A tryptophan, with its broad, flat ring, sits on a helix of the target and meets isoleucine side chains from the binder. It belongs to a largely helical site that mixes hydrophobic and charged residues. The target is the UPF0122 protein GX834_04245 from a Clostridiaceae bacterium, possibly just one domain of it, and the binder is a 64-residue miniprotein with two helices.

Target sequence: MNEMIDPESKHLHICTLLDFYGSLLNDKQREMMTLFYYEDLSLFEISQIKNVSRQAVNSGVHRAVLKLEEFDRELNLVEIFSRNEVLKARLEGAIARSSWPEVEQVLSDWQEVEEPGKGIER

Starting binder: FAEFVREVKRALPELSKQLRDGVRALIAAGTSPDDIILFVDTFSEGAYNYIMSLPREYGERMRQ

Predicted structure:
């Protein structure tokens, strides 16, 4: 995943944060973020809709992004669910092959990821 | 907010355990691979939706 370099990767990352944590924002913040990140409206277009200055929109969006990033520093859901998607794909592959020893290995690895240091293998 | 964080961190391992136990039970019951995969997908979506409902519950307190 190339989410660090390009502005579009940062945009997608913030959309992911908004998916996870948007309900923690108040209604005003959530609407503004929806217009900017999901609807791709410009700061100017949003300022006309909300009847505020372009600077006010920019500041509101920036503060909301900082809040979302703060939530993820505490919860780490973006990383956890990304990691779990990989584990789920491995699990489903092993099930599709009817490889039950491999299924047990994936289940054990999944438990170890959630409880580091309690795992037995590796 | 601290209570919300603590509940999420407690709930995720429990949901993972339920998934793992469910897969094992379905294998033991002789369930077809396709149906086990459907369970994995369906349970994972339900777990995601549960976790996502928690911010809404605590968001009322954190509006300020």
């Amino acid at each position: 995943m190339n989410e660090m370099i390009d502005p579009e990767s940062k945009h997608l990352h913030i959309c992911t944060l908004l998916d996870f944590y948007g309900s923690l924002l108040n209604d005003k913040q959530r609407e503004m973020m929806t217009l900017f990140y999901y609807e791709d409206l410009s700061l100017f277009e949003i300022s006309q809709i909300k009847n505020v200055s372009r600077q006010a929109v920019n500041s509101g969006v920036h503060r909301a992004v900082l809040k979302l990033e703060e939530f993820d520093r505490e919860l780490n859901l973006v990383e956890i669910f990304s990691r779990n998607e990989v584990l789920k794909a491995r699990l489903e592959g092993a099930i599709a092959r009817s490889s039950w020893p491999e299924v047990e290995q994936v289940l054990s690895d999944w438990q170890e990821v959630e409880e580091p240091g309690k795992g037995i293998e590796r | 907010f601290a209570e919300f964080v603590r509940e999420v961190k407690r709930a995720l391992p429990e949901l993972s355990k339920q998934l793992r136990d469910g897969v094992r039970a379905l294998i033991a019951a002789g369930t077809s691979p396709d149906d086990i995969i459907l369970f994995v997908d369906t349970f994972s979506e339900g777990a995601y939706n549960y976790i996502m409902s928690l911010p809404r519950e605590y968001g009322e307190r954190m509006r300020q």

Every structure and every verdict on binding here comes from computation, with no experimental measurement behind it.

At the start, binder helix 1 runs from the target's Leu75 past Trp110 and Leu107 to Trp100. Helix 2 returns along the target's Ile95, Lys88 and Phe81 toward Phe20 and Leu24. Each trial makes one or more mutations in the running best binder, and they are carried forward only if the result outperforms it in silico.

Trial 1 makes Ile36Trp in helix 2, where the isoleucine rests against the target's Ile95 and Trp100. Predicted affinity is far lower. The new tryptophan keeps Ile95 but loses Trp100, and the binder shifts, breaking the distant hydrogen bond from its Ser16 to target Glu114. The ring is probably too large for this space, so that making room for it disturbs the rest of the interface.

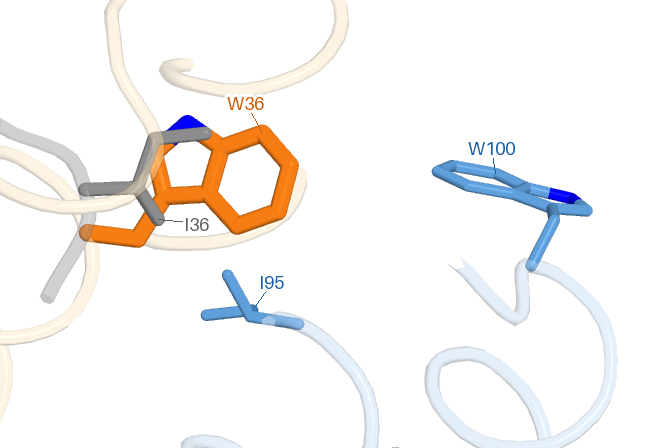
Ile36Trp, with the old side chain in gray, the new one in orange, and target residues Ile95 and Trp100 in blue. Throughout, dashed lines are the polar contacts of just the one model drawn; the text counts only contacts that most of the models share.

Trial 2 puts the same substitution next door, Ile37Trp, replacing a side chain that touches target Glu92, Ile95 and Ala96. Predicted affinity is essentially unchanged. The tryptophan holds on to Glu92 and Ile95 and gives up Ala96. Consecutive helix residues point about 100 degrees apart, which may be why this position has room for bulk that its neighbour lacks.

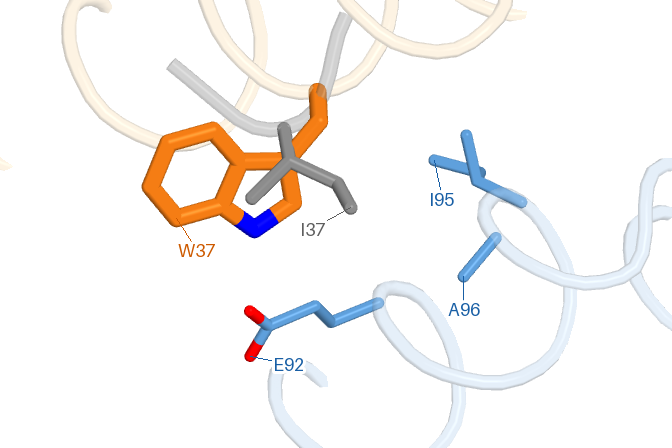
Ile37Trp beside target Glu92, Ile95 and Ala96.

In trial 3, Leu12Met alters a helix 1 residue lying against target Ile80 and Phe81. The modelled interaction is about as strong as before. Methionine retains only Phe81, and binder Ile51 loses touch with target Leu77. A flexible hydrophobic chain of similar size seems an adequate substitute here, with no advantage of its own.

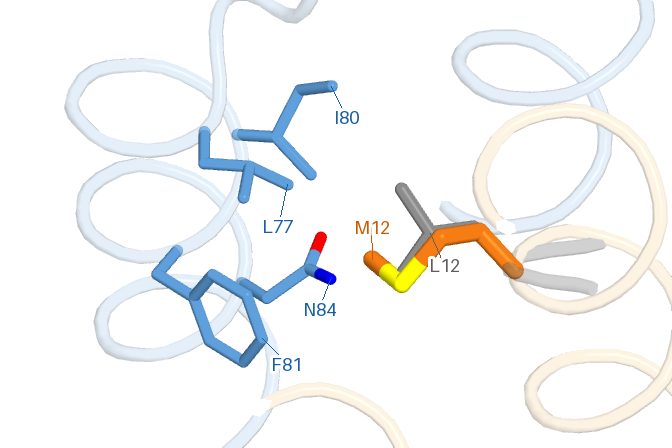
Leu12Met with target Leu77, Ile80, Phe81 and Asn84.

Trial 4 tests Ile27Thr, late in helix 1, where isoleucine meets target Trp100 and Val103. The variant performs on a par with the running best in silico. The smaller, more polar threonine still reaches Trp100 but not Val103, while binder Val23 picks up target Leu91. Threonine shares isoleucine's branching near the backbone and may preserve enough of its shape.

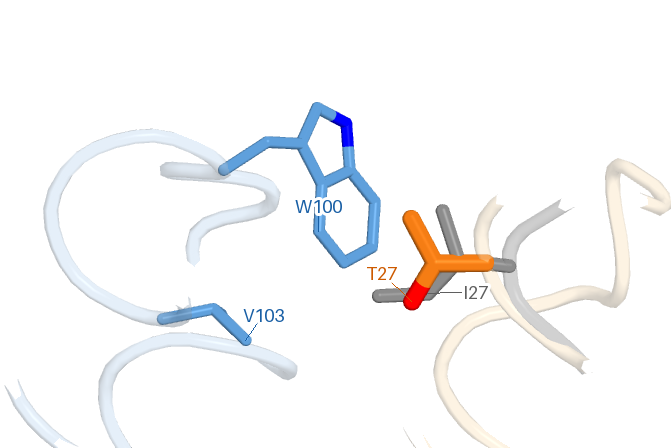
Ile27Thr next to target Trp100 and Val103.

Trial 5 combines Val8Ile and Val23Ile in helix 1 with Met52Leu and Met62Asp in helix 2. The first three original residues touch target Leu75, Leu107 and Phe20, respectively, and Met62 has no lasting partner. Predicted affinity holds steady. Those contacts all survive, binder Ile23 adds target Leu91, and Asp62 stays unengaged. The interface substitutions are conservative, which fits the result, although opposing effects could cancel within a group.

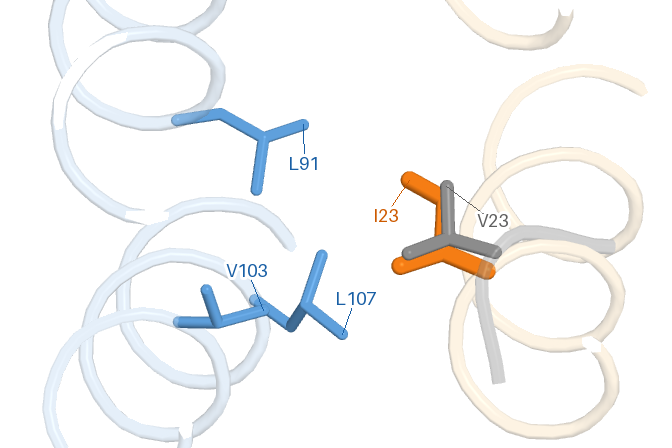
Val23Ile among target Leu91, Val103 and Leu107.

Trial 6 turns to the loop at the binder's beginning with Phe1Tyr. The phenylalanine lies against target Phe71 and Glu74. There is no appreciable change in predicted affinity. Tyrosine keeps Phe71 and exchanges Glu74 for target Leu24, and binder Lys9 comes against target Leu75. The added hydroxyl forms no hydrogen bond with the target, so the two rings probably do much the same job.

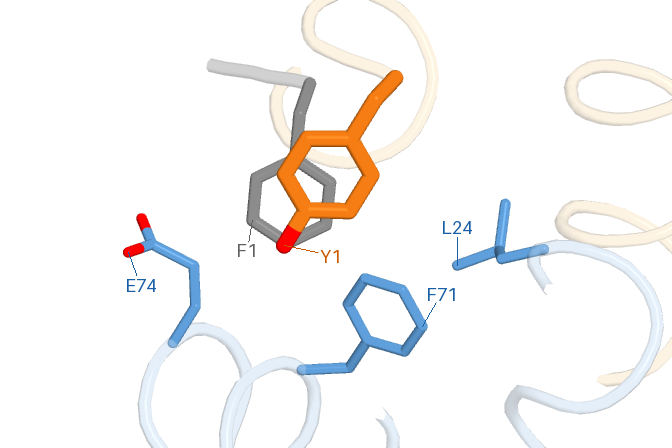
Phe1Tyr with target Leu24, Phe71 and Glu74.

In trial 7, Pro33Lys replaces a proline early in helix 2 that touches target Ile95. The modelled interaction gets neither stronger nor weaker. Lysine maintains that contact and extends to target Ala96, forming a hydrogen bond to its backbone. Such a bond may only repay the cost of displacing water and restraining a flexible side chain.

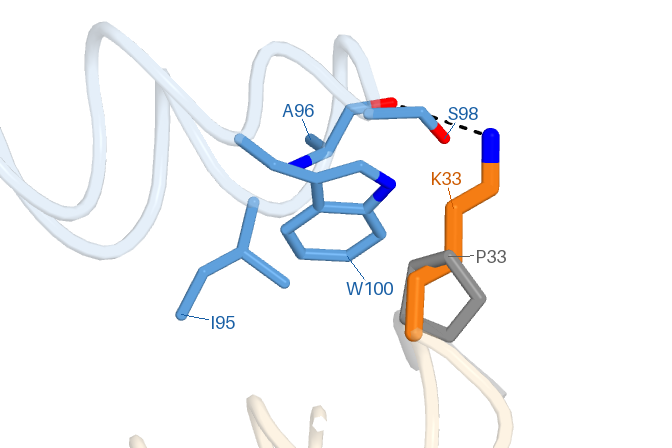
Pro33Lys near target Ile95, Ala96, Ser98 and Trp100.

Trial 8 makes Tyr48Trp in the middle of helix 2, where tyrosine sits against target Phe20 and Phe81. Predicted affinity stays about level. Tryptophan keeps Phe81 but leaves Phe20 for target Leu77 and Ile80. This looks like an even exchange of one hydrophobic patch for another.

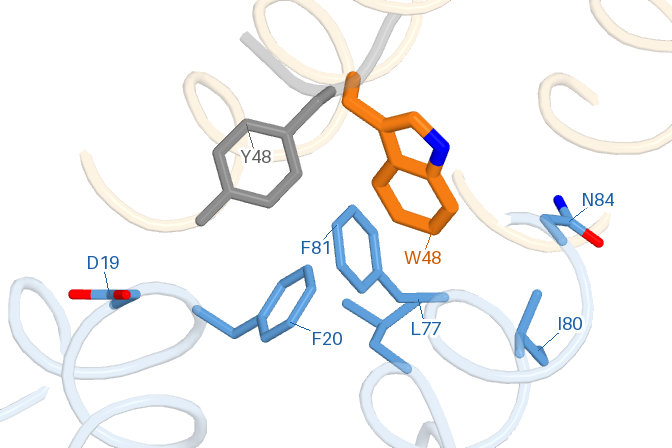
Tyr48Trp with target residues including Phe20, Leu77, Ile80 and Phe81.

Trial 9 reverses a charge near the end of helix 2 with Arg63Glu, at a residue that has no consistent target contact in the starting design. In silico, the two designs are comparable. Glutamate also finds no partner, which probably explains the indifference, and elsewhere binder Ile51 slips off target Leu77. The starting design remains the running best.

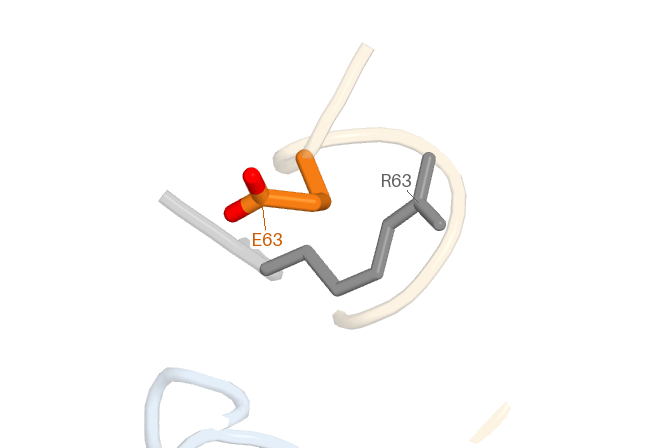
Arg63Glu, with the old binder overlaid on the new pose and no target residue near enough to draw.

In trial 10, Val8Phe enlarges a helix 1 side chain that touches target Leu75. Predicted affinity increases, and the mutation is carried forward. Phenylalanine spans target Leu75 and Leu77, and binder Met52 gains target Phe81, although binder Leu12 and Ile51 lose their hold on target Ile80 and Leu77, respectively. The ring plausibly covers hydrophobic surface that neither valine nor the isoleucine of trial 5 reaches.

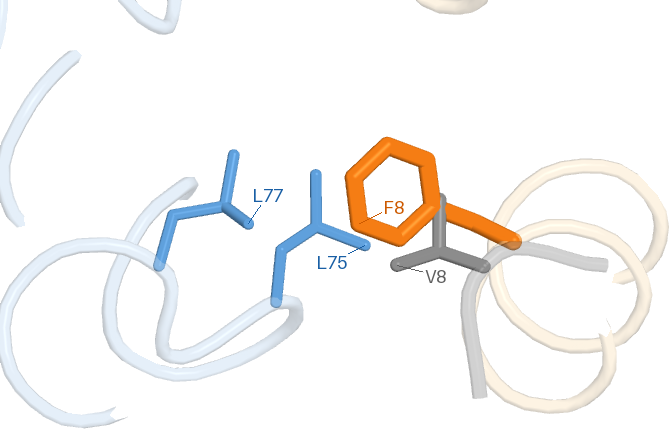
Val8Phe beside target Leu75 and Leu77.

Trial 11 introduces Phe4Pro, Ile27Leu, Pro33Arg and Arg63Leu together. In the running best, Phe4 grazes target Leu75, Ile27 meets target Trp100 and Val103, and Pro33 touches target Ile95. Binder Arg63 now forms a salt bridge with target Asp27, close to the like charge of target Arg30. The combination underperforms in silico and is dropped.

Binder Pro4 has no stable contact, Leu27 keeps only Trp100, and Leu63 gives up the salt bridge for a faint touch on target Leu24. Binder Arg33 hydrogen bonds to target Ser98 and the backbone of Ala96. A proline disturbing helix 1 or the missing salt bridge could be responsible, but this trial cannot separate the causes.

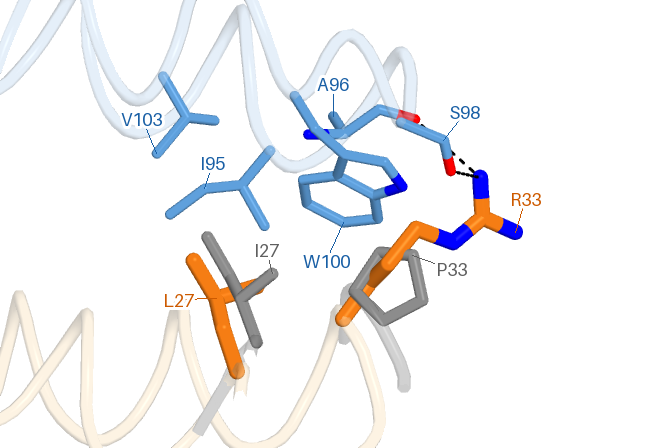
Pro33Arg and Ile27Leu with target Ile95, Ala96, Ser98, Trp100 and Val103.

Trial 12 tests Pro55Trp in helix 2, where proline rests on target Leu24. The modelled interaction gets weaker. Yet tryptophan touches target Tyr21, Leu24, Leu75 and Leu77 and hydrogen bonds to the backbone of target Phe20, while binder Met52 loses target Phe81. The contacts alone do not explain the decline. One possibility is that so large a ring strains the surrounding fit.

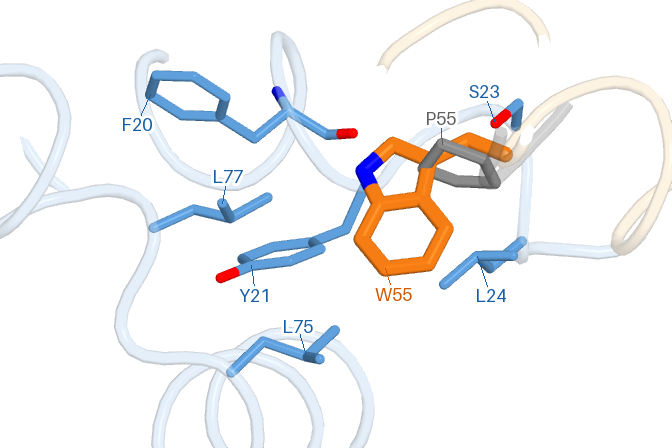
Pro55Trp among target Phe20, Tyr21, Ser23, Leu24, Leu75 and Leu77.

Trial 13 replaces the same proline, still against target Leu24, through Pro55Leu. Predicted affinity is higher, and this becomes the running best, carrying both Phe8 and Leu55. Leucine also contacts Leu24, and binder Met52 again loses target Phe81, so that loss alone is unlikely to explain trial 12. Unlike proline, leucine has a backbone NH for helical hydrogen bonding. So does tryptophan, however, which suggests that leucine's moderate size matters too.

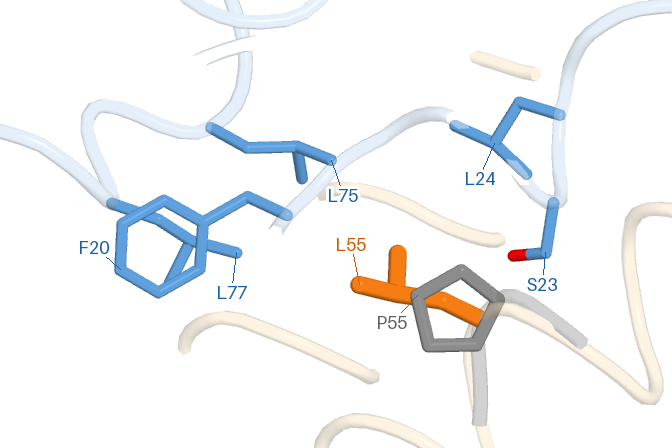
Pro55Leu among target Phe20, Ser23, Leu24, Leu75 and Leu77.

Trial 14 groups Phe4Arg, Leu12Ile, Ile37Val and Arg56Val. Binder Ile37 lies against target Glu92, Ile95 and Ala96, whereas the others make only glancing contacts: Phe4 with target Leu75, Leu12 with target Leu77 and Ile80, and Arg56 with target Ser23. Predicted affinity hardly moves, and the set is not kept.

Binder Arg4 has no regular partner, Ile12 settles against Ile80, Val37 loses Ala96, and Val56 still skims Ser23. Binder Tyr58 takes over target Leu24 from Leu55, and Phe8 lets go of target Leu77. Small gains and losses may be balancing out.

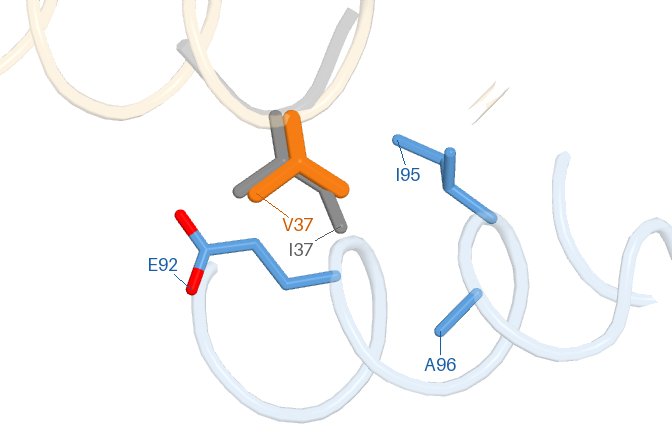
Ile37Val beside target Glu92, Ile95 and Ala96.

In trial 15, Ser44Glu lengthens a helix 2 residue that touches target Lys88. The variant roughly ties with the running best in silico. Glutamate contacts target Lys88 and Trp110, and binder Ile51 gains target Phe81. The glutamate forms no salt bridge with the lysine, a reminder that neighbouring opposite charges do not necessarily pair.

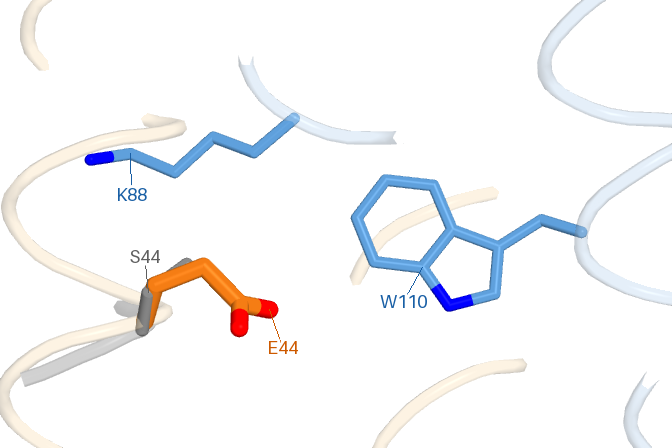
Ser44Glu next to target Lys88 and Trp110.

Trial 16 makes Met62Ile near the end of helix 2, where methionine only brushes target Leu24. The modelled interaction is much the same. Isoleucine brushes that leucine just as lightly, so the position is probably too peripheral for this swap to matter.

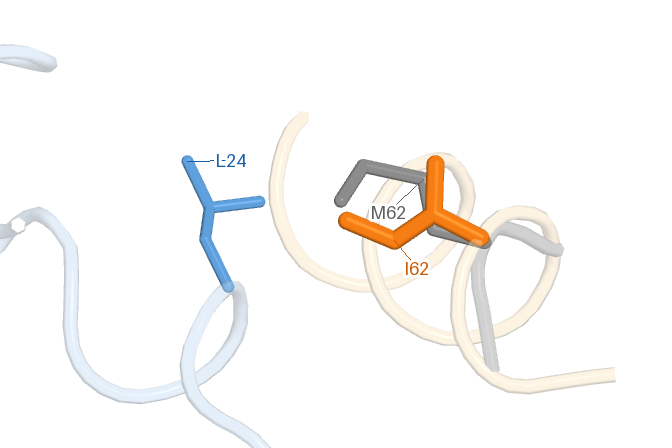
Met62Ile near target Leu24.

Trial 17 reverses a charge in helix 1 with Arg20Glu. The arginine lies along target Leu107, Trp110 and Gln111 and forms a salt bridge with target Glu114. Predicted affinity decreases, so arginine stays. Glutamate retains only the Leu107 contact. Arginine probably contributes both a long stem that covers the target helix and a positive tip that complements Glu114. Compare trial 9, where the same substitution at an unpartnered arginine leaves the prediction unchanged.

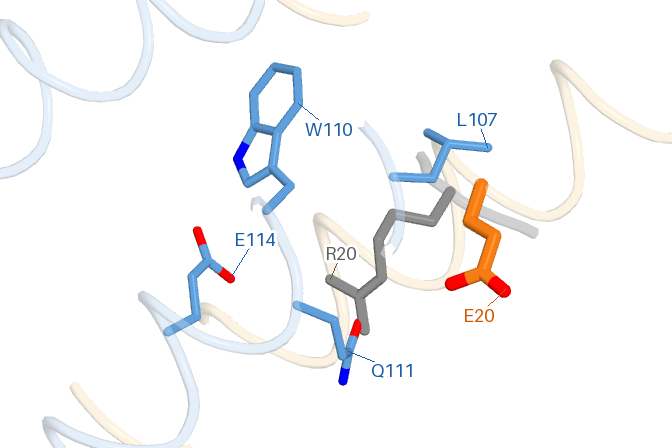
Arg20Glu with target Leu107, Trp110, Gln111 and Glu114.

In trial 18, Tyr48Phe removes the hydroxyl from the helix 2 ring that meets target Phe20 and Phe81. Predicted affinity is similar, and tyrosine is retained. Phenylalanine keeps Phe81 and loses Phe20. All three aromatic residues tried here touch Phe81, which suggests that this contact is enough for the position to do its job.

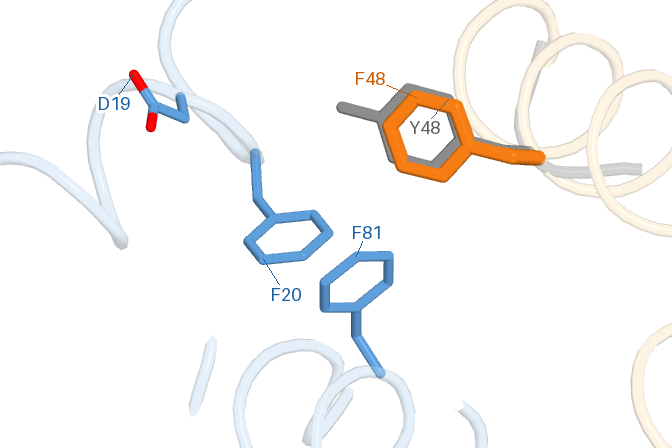
Tyr48Phe beside target Asp19, Phe20 and Phe81.

Trial 19 changes helix 1 with Phe8Val, Pro13Arg, Leu19Phe and Asp21Glu. Beforehand, Phe8 spans target Leu75 and Leu77, Pro13 just reaches target Glu114, Leu19 rests on target Trp110, and Asp21 has no persistent contact. The variant outperforms the running best in silico, and all four mutations are kept.

Binder Phe19 now bridges target Leu91 and Trp110, Arg13 lies against target Glu115, Val8 touches only Leu75, and Glu21 remains unpartnered. Binder Leu12 and Ile51 both gain target Phe81. Fuller packing at position 19, or replacing a mid-helix proline with a positive residue near target glutamates, could account for the gain, but neither is tested alone. The return to Val8 shows that phenylalanine is dispensable in this combination, without showing that its removal helps.

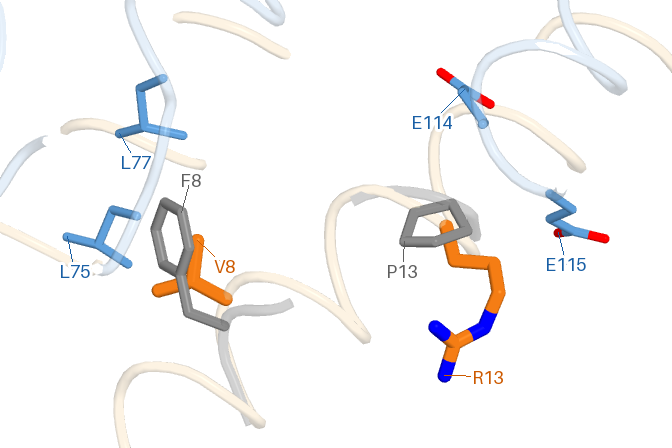
Phe8Val and Pro13Arg with target Leu75, Leu77, Glu114 and Glu115.

The design from trial 19 is the best overall, with far higher predicted affinity than the start and a confidently modelled interface. Its net mutations are Pro13Arg, Leu19Phe, Asp21Glu and Pro55Leu.

Final binder: FAEFVREVKRALRELSKQFREGVRALIAAGTSPDDIILFVDTFSEGAYNYIMSLLREYGERMRQ

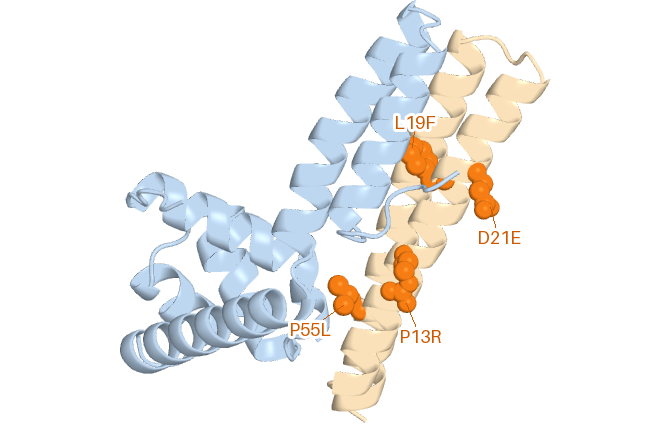
The final complex, with the target in pale blue, the binder in pale orange, and side chains that differ from the start as orange spheres.

Against this target, the predictions favor a hydrophobic face across both helices, with each side chain sized to its place. Binder position 36 favors isoleucine against target Ile95 and Trp100. Position 55 favors leucine, which touches target Leu24 when introduced and Tyr21 in the final model. Position 48 accepts any of the three aromatic residues tried against target Phe81. Position 8 suits a hydrophobic residue on target Leu75, with phenylalanine favored as a single change and valine present in the best combination. Binder Phe19, against target Leu91 and Trp110, and Arg13, beside target Glu115, are supported only as part of that combination.

Along the target's acidic stretch, the predictions favor arginine at binder position 20, paired with target Glu114. The final model also keeps binder Ser16 hydrogen bonded to that glutamate, and salt bridges from binder Arg24 and Asp41 to target Glu104 and Lys88, though no trial mutates these positions. Single substitutions at binder positions 1, 12, 27, 33, 37, 44, 62 and 63 make little predicted difference. The changes to avoid, by these predictions, are tryptophan at position 55, glutamate at position 20 and, above all, tryptophan at position 36.